Client: The target is large ribosomal subunit protein uL24 from Candidatus Uhrbacteria.

Target sequence: MTIKTGDNVKILLGKDRGKVGKVVQIFPAYQKVVVEGLNMMKKHLKKRGKQAGKKIEYASPMHISNVALVGKDGKTAGRIGVSTTEKDGKIHKHRVLRHAGAEEVIE

Starting antibody Fv, numbered sequentially along each chain: VH: QVQLVQSGAEVKKPGESLKISCKGSGYTFTNNDIGWVRQKPGKGLEWVGIIDLEDGDTRYSPSFQGLVTFSADKSSSTAYLQWSSLQASDTAIYYCARLIDPLDPDSKEVWGQGTTVTVSS VL: QSVLTQPPSASGTPGQRVTISCSGGSSDLRNYAFNWYQQLPATAPKLLIYNNDERQSGVSDRFSGSKSGTSASLAISGLQSVDEADYFCAAGSIPNFIFLFGGGTKLTVL

The predicted pose of the binder on its target:
Amino acid sequence: MTIKTGDNVKILLGKDRGKVGKVVQIFPAYQKVVVEGLNMMKKHLKKRGKQAGKKIEYASPMHISNVALVGKDGKTAGRIGVSTTEKDGKIHKHRVLRHAGAEEVIE
Amino acid sequence: QVQLVQSGAEVKKPGESLKISCKGSGYTFTNNDIGWVRQKPGKGLEWVGIIDLEDGDTRYSPSFQGLVTFSADKSSSTAYLQWSSLQASDTAIYYCARLIDPLDPDSKEVWGQGTTVTVSS
Amino acid sequence: QSVLTQPPSASGTPGQRVTISCSGGSSDLRNYAFNWYQQLPATAPKLLIYNNDERQSGVSDRFSGSKSGTSASLAISGLQSVDEADYFCAAGSIPNFIFLFGGGTKLTVL
């Protein structure tokens, strides 16, 4: 899973389509991410003993197929690739964002 | 069928203004960026710049910064390239191109047929 | 004077494999994606390869691209007479959406 906590992503489907947010949690085994303030769901917590019932809101995980990485400009969405560099005979790999024949290194 | 149809050839004198057009059809016009490319007679390709049709943001090649202006009319699905004062060195064919949408695996880059601009005294 | 240097010409016979090189002189090009265009006489350019090695939808699998450091290569296998054209490499960078074009290579099919 190439999306990391701290990445900015654009939502591709659903009620938040087109919005950009920061990844605050990842679930590699489920291929899901939590994006801050997006995919908000409501949950009604039932009354228990003396505690009154209440409604809470939370950012629900979403599948990585529904998000796209966004570049350093906070706007340009694209696909994740890998670029390699060679320094002193050693291979170094970096994540890159690719958009329409252009790329940008993303660490 | 995705198409970009550009306006007809132009013959101008140095110092005159010009606005050429690039009309898109067969797709939702704002889904893709429009790039502009120049080709001088007998020469290779030169990048002019790009306009993001969702928000109107423009990025110009350093060689063209301050020399041309991009704009678009979303209601007519038309992008524009404009000069305020043409020079003889602006003589070239100018292409518009609809760039690939990286989030659509079936997206293709599509080019207009080009607009020939001749600037001479 | 192009930042990207291509041989001015290349040739091959039908059925052969031909490669066209594209060499950058600046280490900054390591952060650029390479693309390849075909231009037939009196027509607009056509994108063949983008993002170094991705073939555009509808482009024959006889065309392939690769990148090594600041250089790129276009390979054409099973050469056909219809492949006779000018070929341009381009290098693209997302910051400011800068694209640099090579000077072009005229391919002749013998």

Consultant: All structures here are computed, and all binding effects are predicted from those models rather than measured.

Client: Up, down or flat: how does the light-chain substitution L:G92->S affect predicted binding?

Consultant: Down, sharply. L:G92, in CDR-L3, forms a backbone-to-backbone hydrogen bond with target E103, and the serine mutant has no reliable modelled pose. Glycine lets backbones approach closely and adopt unusual angles, so even a small side chain may disrupt this pairing.

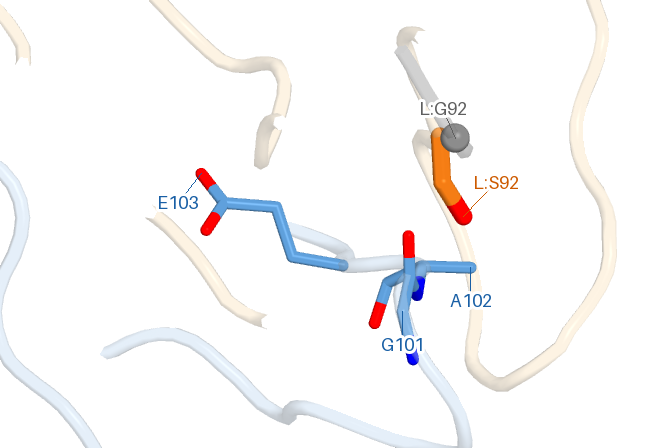
L:G92->S overlaid on the earlier pose near target G101, A102 and E103, with the old side chain gray, the new one orange and target residues blue. The close-ups each come from a single predicted structure, whose polar contacts are dashed; a bond that most other predictions lack is treated as absent in the text.

Client: Does H:D33->E/L:G92->S lose or gain predicted affinity relative to the running best?

Consultant: It loses heavily. H:D33, in heavy-chain CDR-H1, hydrogen-bonds to target H99, but this mutant cannot be placed with confidence. The serine alone already does that, so we learn little about the glutamate.

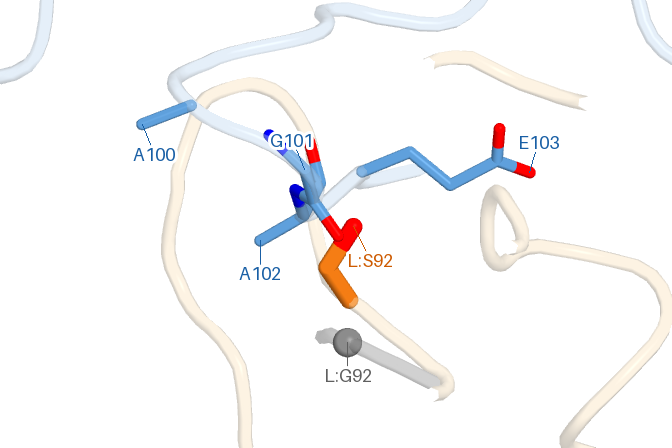
L:G92->S overlaid on the earlier pose beside target A100 to E103.

Client: What is the expected affinity change for L:N51->L?

Consultant: A large decrease. L:N51, in CDR-L2, rests against target R98 and hydrogen-bonds to the backbone of target G101. Leucine is similar in size but cannot make that bond, which may explain why no convincing pose emerges.

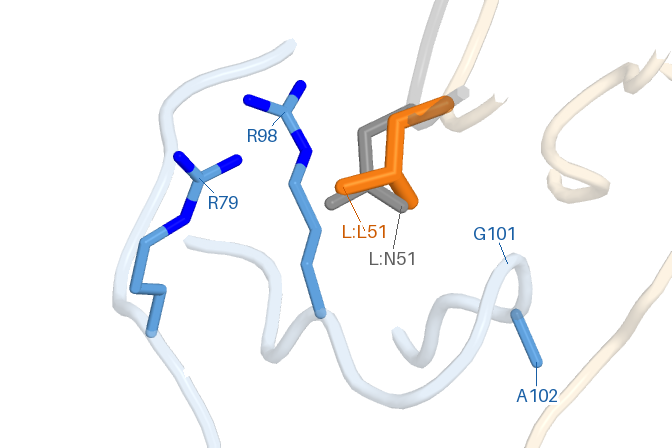
L:N51->L with target R79, R98, G101 and A102.

Client: Is predicted binding up, down or flat with H:D33->E alone?

Consultant: Up, by a lot. Glutamate keeps the hydrogen bond to target H99 and now also packs against that histidine. Its extra methylene probably supplies the reach for a closer fit while preserving the acidic tip. This mutant becomes the running best.

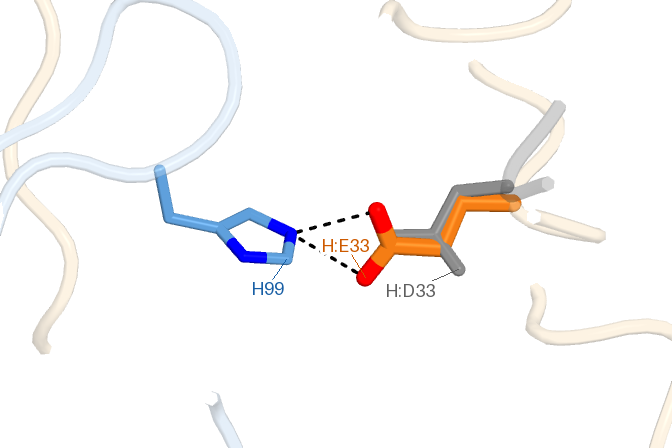
H:D33->E with target H99.

Client: Against that new running best, does H:I100->P lose or gain in the predictions?

Consultant: It loses affinity. Both isoleucine and proline at this CDR-H3 position contact target A100, so the differences lie elsewhere. L:N51 loses its hydrogen bond to the target G101 backbone, L:P95 shifts from target E104 to D73, and H:R59 comes near the similarly charged target K75. Proline's constrained backbone may nudge the whole interface, though no single shift is clearly responsible.

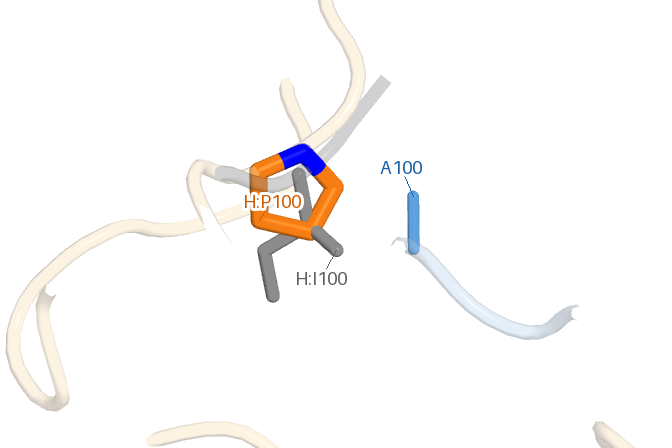
H:I100->P with target A100.

Client: What affinity change is expected for L:Y50->F?

Consultant: None to speak of. This framework tyrosine only grazes target R79 and G101, as does phenylalanine. The hydroxyl appears to contribute little, and the running best keeps tyrosine.

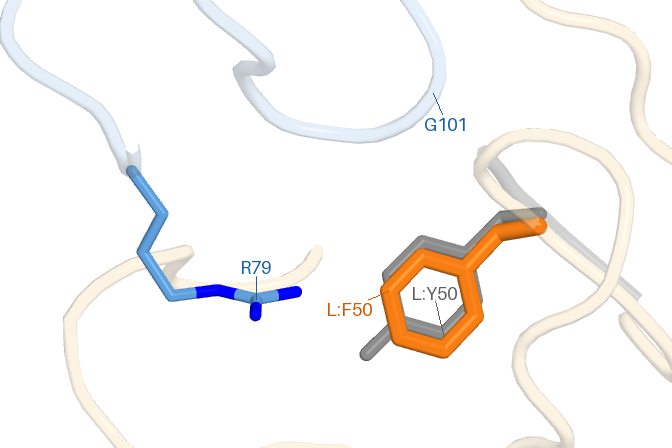
L:Y50->F with target R79 and G101.

Client: Up, down or flat for the predicted binding of H:L99->N/L:A33->Y?

Consultant: Far down, with no dependable pose. H:L99 in CDR-H3 sits against target A100, and L:A33 in CDR-L1 against target A102 and E103. Asparagine makes a nonpolar contact polar, while tyrosine puts a large ring where a methyl group fits. Either could be the cause.

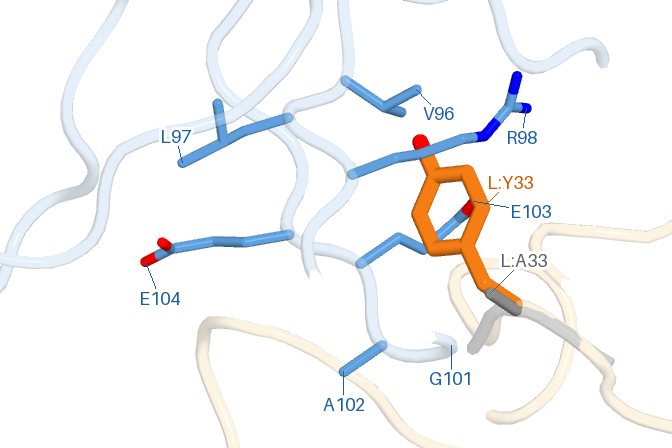
L:A33->Y overlaid on the earlier pose near target V96 to R98 and G101 to E104.

Client: Is H:P102->Y/L:I94->T predicted to lose or gain affinity?

Consultant: It loses a great deal. H:P102, in CDR-H3, contacts target G78 and H99, and its backbone hydrogen-bonds to target R79. L:I94, in CDR-L3, nestles among target T76, L97, H99, A102, E103 and E104, pairing backbones with E103. The mutant has no trustworthy pose. Tyrosine may crowd its site, or the smaller, more polar threonine may underfill its own; the effects cannot be separated.

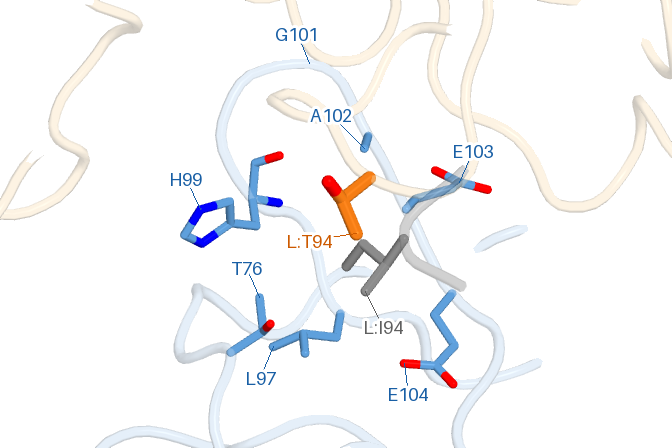
L:I94->T overlaid on the earlier pose among target T76, L97, H99 and G101 to E104.

Client: What is the expected effect of L:N31->Q on affinity?

Consultant: A decrease. Asparagine and the longer glutamine both lie against target V105 from CDR-L1, so the contacts do not explain the loss.

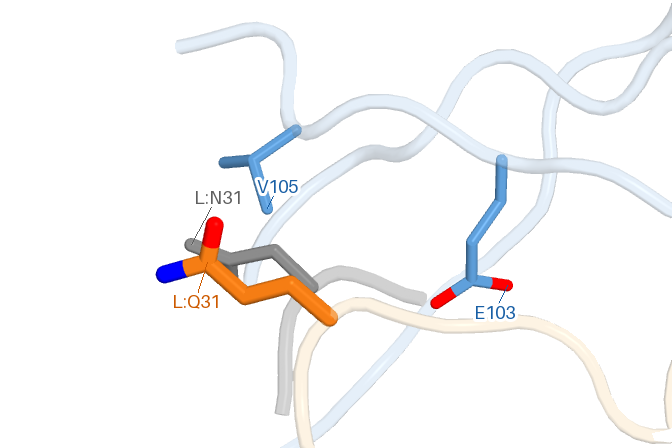
L:N31->Q with target E103 and V105.

Client: Does H:P102->K/L:F97->Q send predicted binding up, down or leave it flat?

Consultant: Down, steeply, and the pose becomes uncertain. Lysine replaces the compact proline with a long, positive side chain near target R79, which is also positive. Glutamine removes the CDR-L3 aromatic ring that covers target T76 and H99. Repulsion and lost packing are both plausible, but neither is isolated.

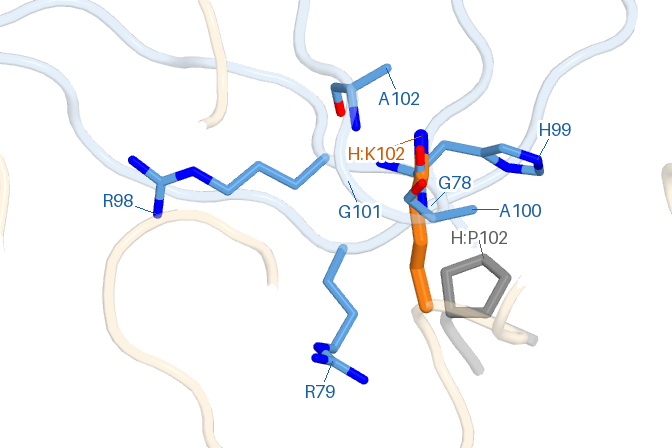
H:P102->K overlaid on the earlier pose near target G78, R79 and R98 to A102.

Client: Does H:P102->G lose or gain predicted affinity?

Consultant: Neither. Glycine keeps the backbone hydrogen bond to target R79 but gives up proline's contacts with target G78 and H99, and L:I94 also loses touch with that histidine. The ring therefore seems dispensable, and the backbone bond may matter more. Proline stays in the running best.

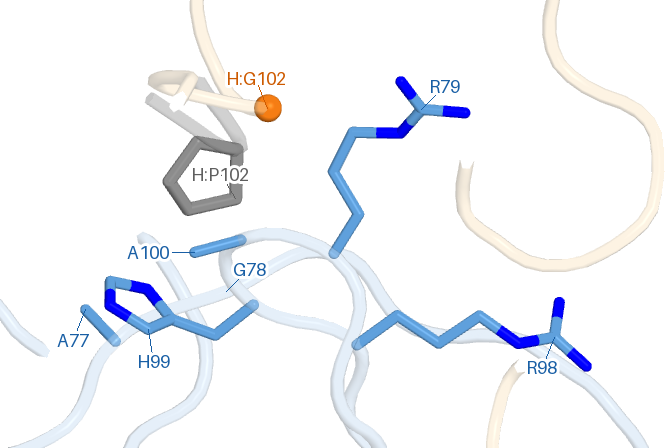
H:P102->G with target A77 to R79 and R98 to A100.

Client: What change in affinity should I expect from L:F99->S?

Consultant: A large predicted decrease. L:F99, in CDR-L3, lies over target G101 and A102, whose minimal side chains let a ring come close to the backbone. Serine probably leaves a gap there, and the model finds no credible pose.

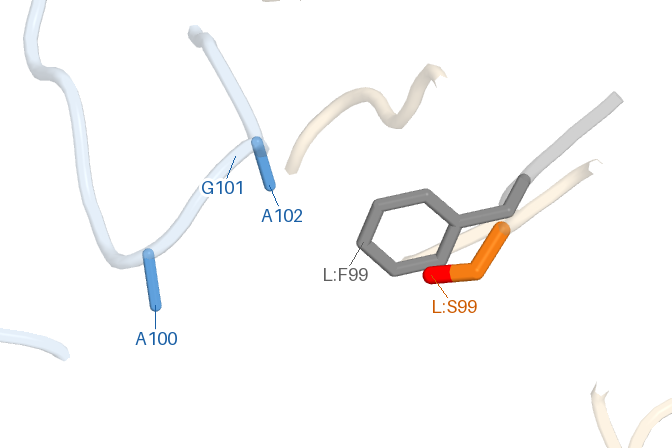
L:F99->S with target A100, G101 and A102.

Client: Up, down or flat in the predictions for L:A33->G/L:I94->L?

Consultant: Up. Glycine gives up alanine's packing on target A102 and E103 and only brushes G101 and E103. Leucine keeps the backbone bond to target E103 and all of isoleucine's packing partners except H99. Elsewhere, L:P95 leaves target E104 and H:R59 approaches target K75, shifts also seen with H:I100->P, so they do not determine the outcome by themselves.

The contacts offer no clear reason for the gain. Extra room or leucine's different branching might ease the fit, but neither substitution can take the credit alone. Both join H:E33 in the running best.

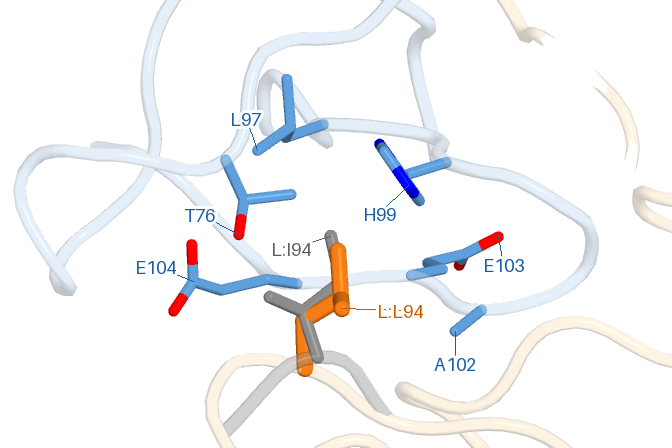
L:I94->L among target T76, L97, H99 and A102 to E104.

Client: Relative to that design, does L:N51->L/L:G92->T lose or gain predicted affinity?

Consultant: It loses badly and has no well-defined pose. Leucine again removes the side-chain bond to the target G101 backbone, while threonine adds a branched side chain where glycine pairs with target E103. Leucine was damaging by itself earlier, so threonine's share is unknown.

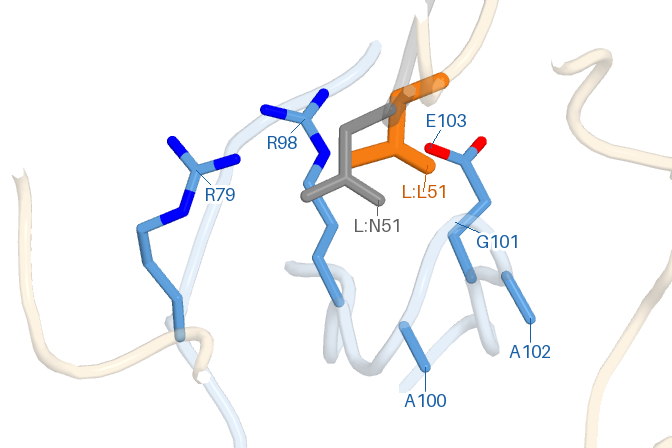
L:N51->L with target R79, R98 and A100 to E103.

Client: What is the expected affinity change for H:D55->Q/L:F99->S?

Consultant: A large decrease, without a reliable pose. H:D55, in CDR-H2, forms a salt bridge with target K75, which neutral glutamine cannot do. But losing the L:F99 ring was already enough for such a drop, so this does not establish how much the salt bridge matters.

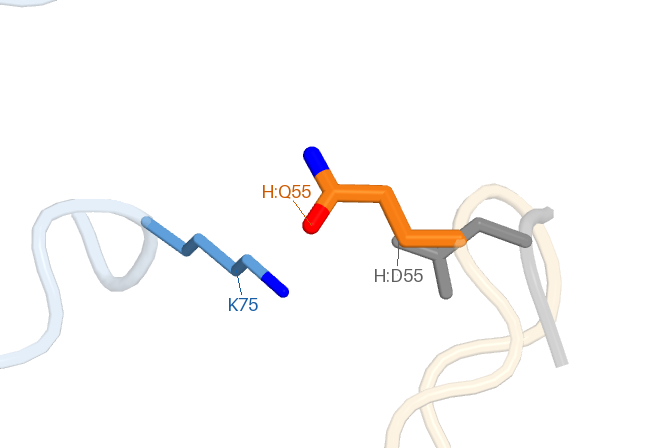
H:D55->Q with target K75.

Client: Which design comes out best overall?

Consultant: The one carrying H:D33->E/L:A33->G/L:I94->L. It is predicted to bind far better than the start, with a confidently modelled interface.

Its sequence is: VH: QVQLVQSGAEVKKPGESLKISCKGSGYTFTNNEIGWVRQKPGKGLEWVGIIDLEDGDTRYSPSFQGLVTFSADKSSSTAYLQWSSLQASDTAIYYCARLIDPLDPDSKEVWGQGTTVTVSS VL: QSVLTQPPSASGTPGQRVTISCSGGSSDLRNYGFNWYQQLPATAPKLLIYNNDERQSGVSDRFSGSKSGTSASLAISGLQSVDEADYFCAAGSLPNFIFLFGGGTKLTVL

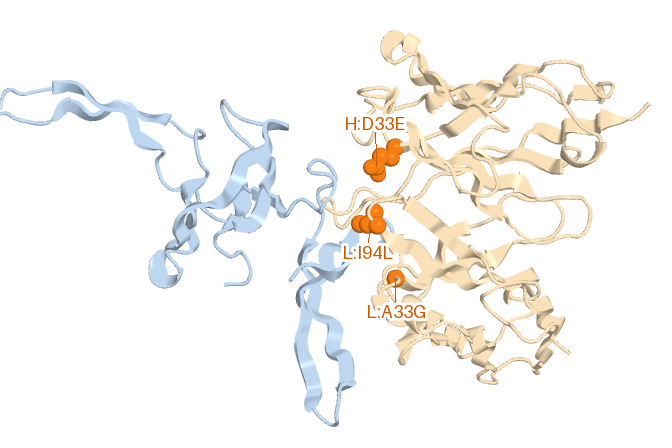
The final complex, with the target pale blue, the binder pale orange and side chains that differ from the start as orange spheres.

Client: What does this target want from a binder?

Consultant: The predictions favor a close fit around the target stretch from L97 to V105. The clearest evidence supports glutamate at H:33 to bond with and pack against target H99, glycine at L:92 for backbone pairing with target E103, asparagine at L:51 to reach the target G101 backbone, and phenylalanine at L:99 over target G101 and A102. Glycine at L:33 and leucine at L:94 are favored as a pair. Nonpolar H:L99, H:I100, H:L103 and L:F97 complete the packing, while H:102 accepts proline or glycine with its backbone bond to target R79 intact.

Complementary charges surround this core, though their individual value is untested: H:D52, H:D55 and H:D57 meet target K75, H:R59 meets target D73, L:E54 meets target R79, and L:K67 meets target E103.

The predictions argue against serine at L:92 or L:99, leucine at L:51, proline at H:100 and glutamine at L:31. Bulky residues at L:33 or H:102 and polar ones at H:99, L:94 or L:97 also look risky, although that evidence comes only from paired substitutions.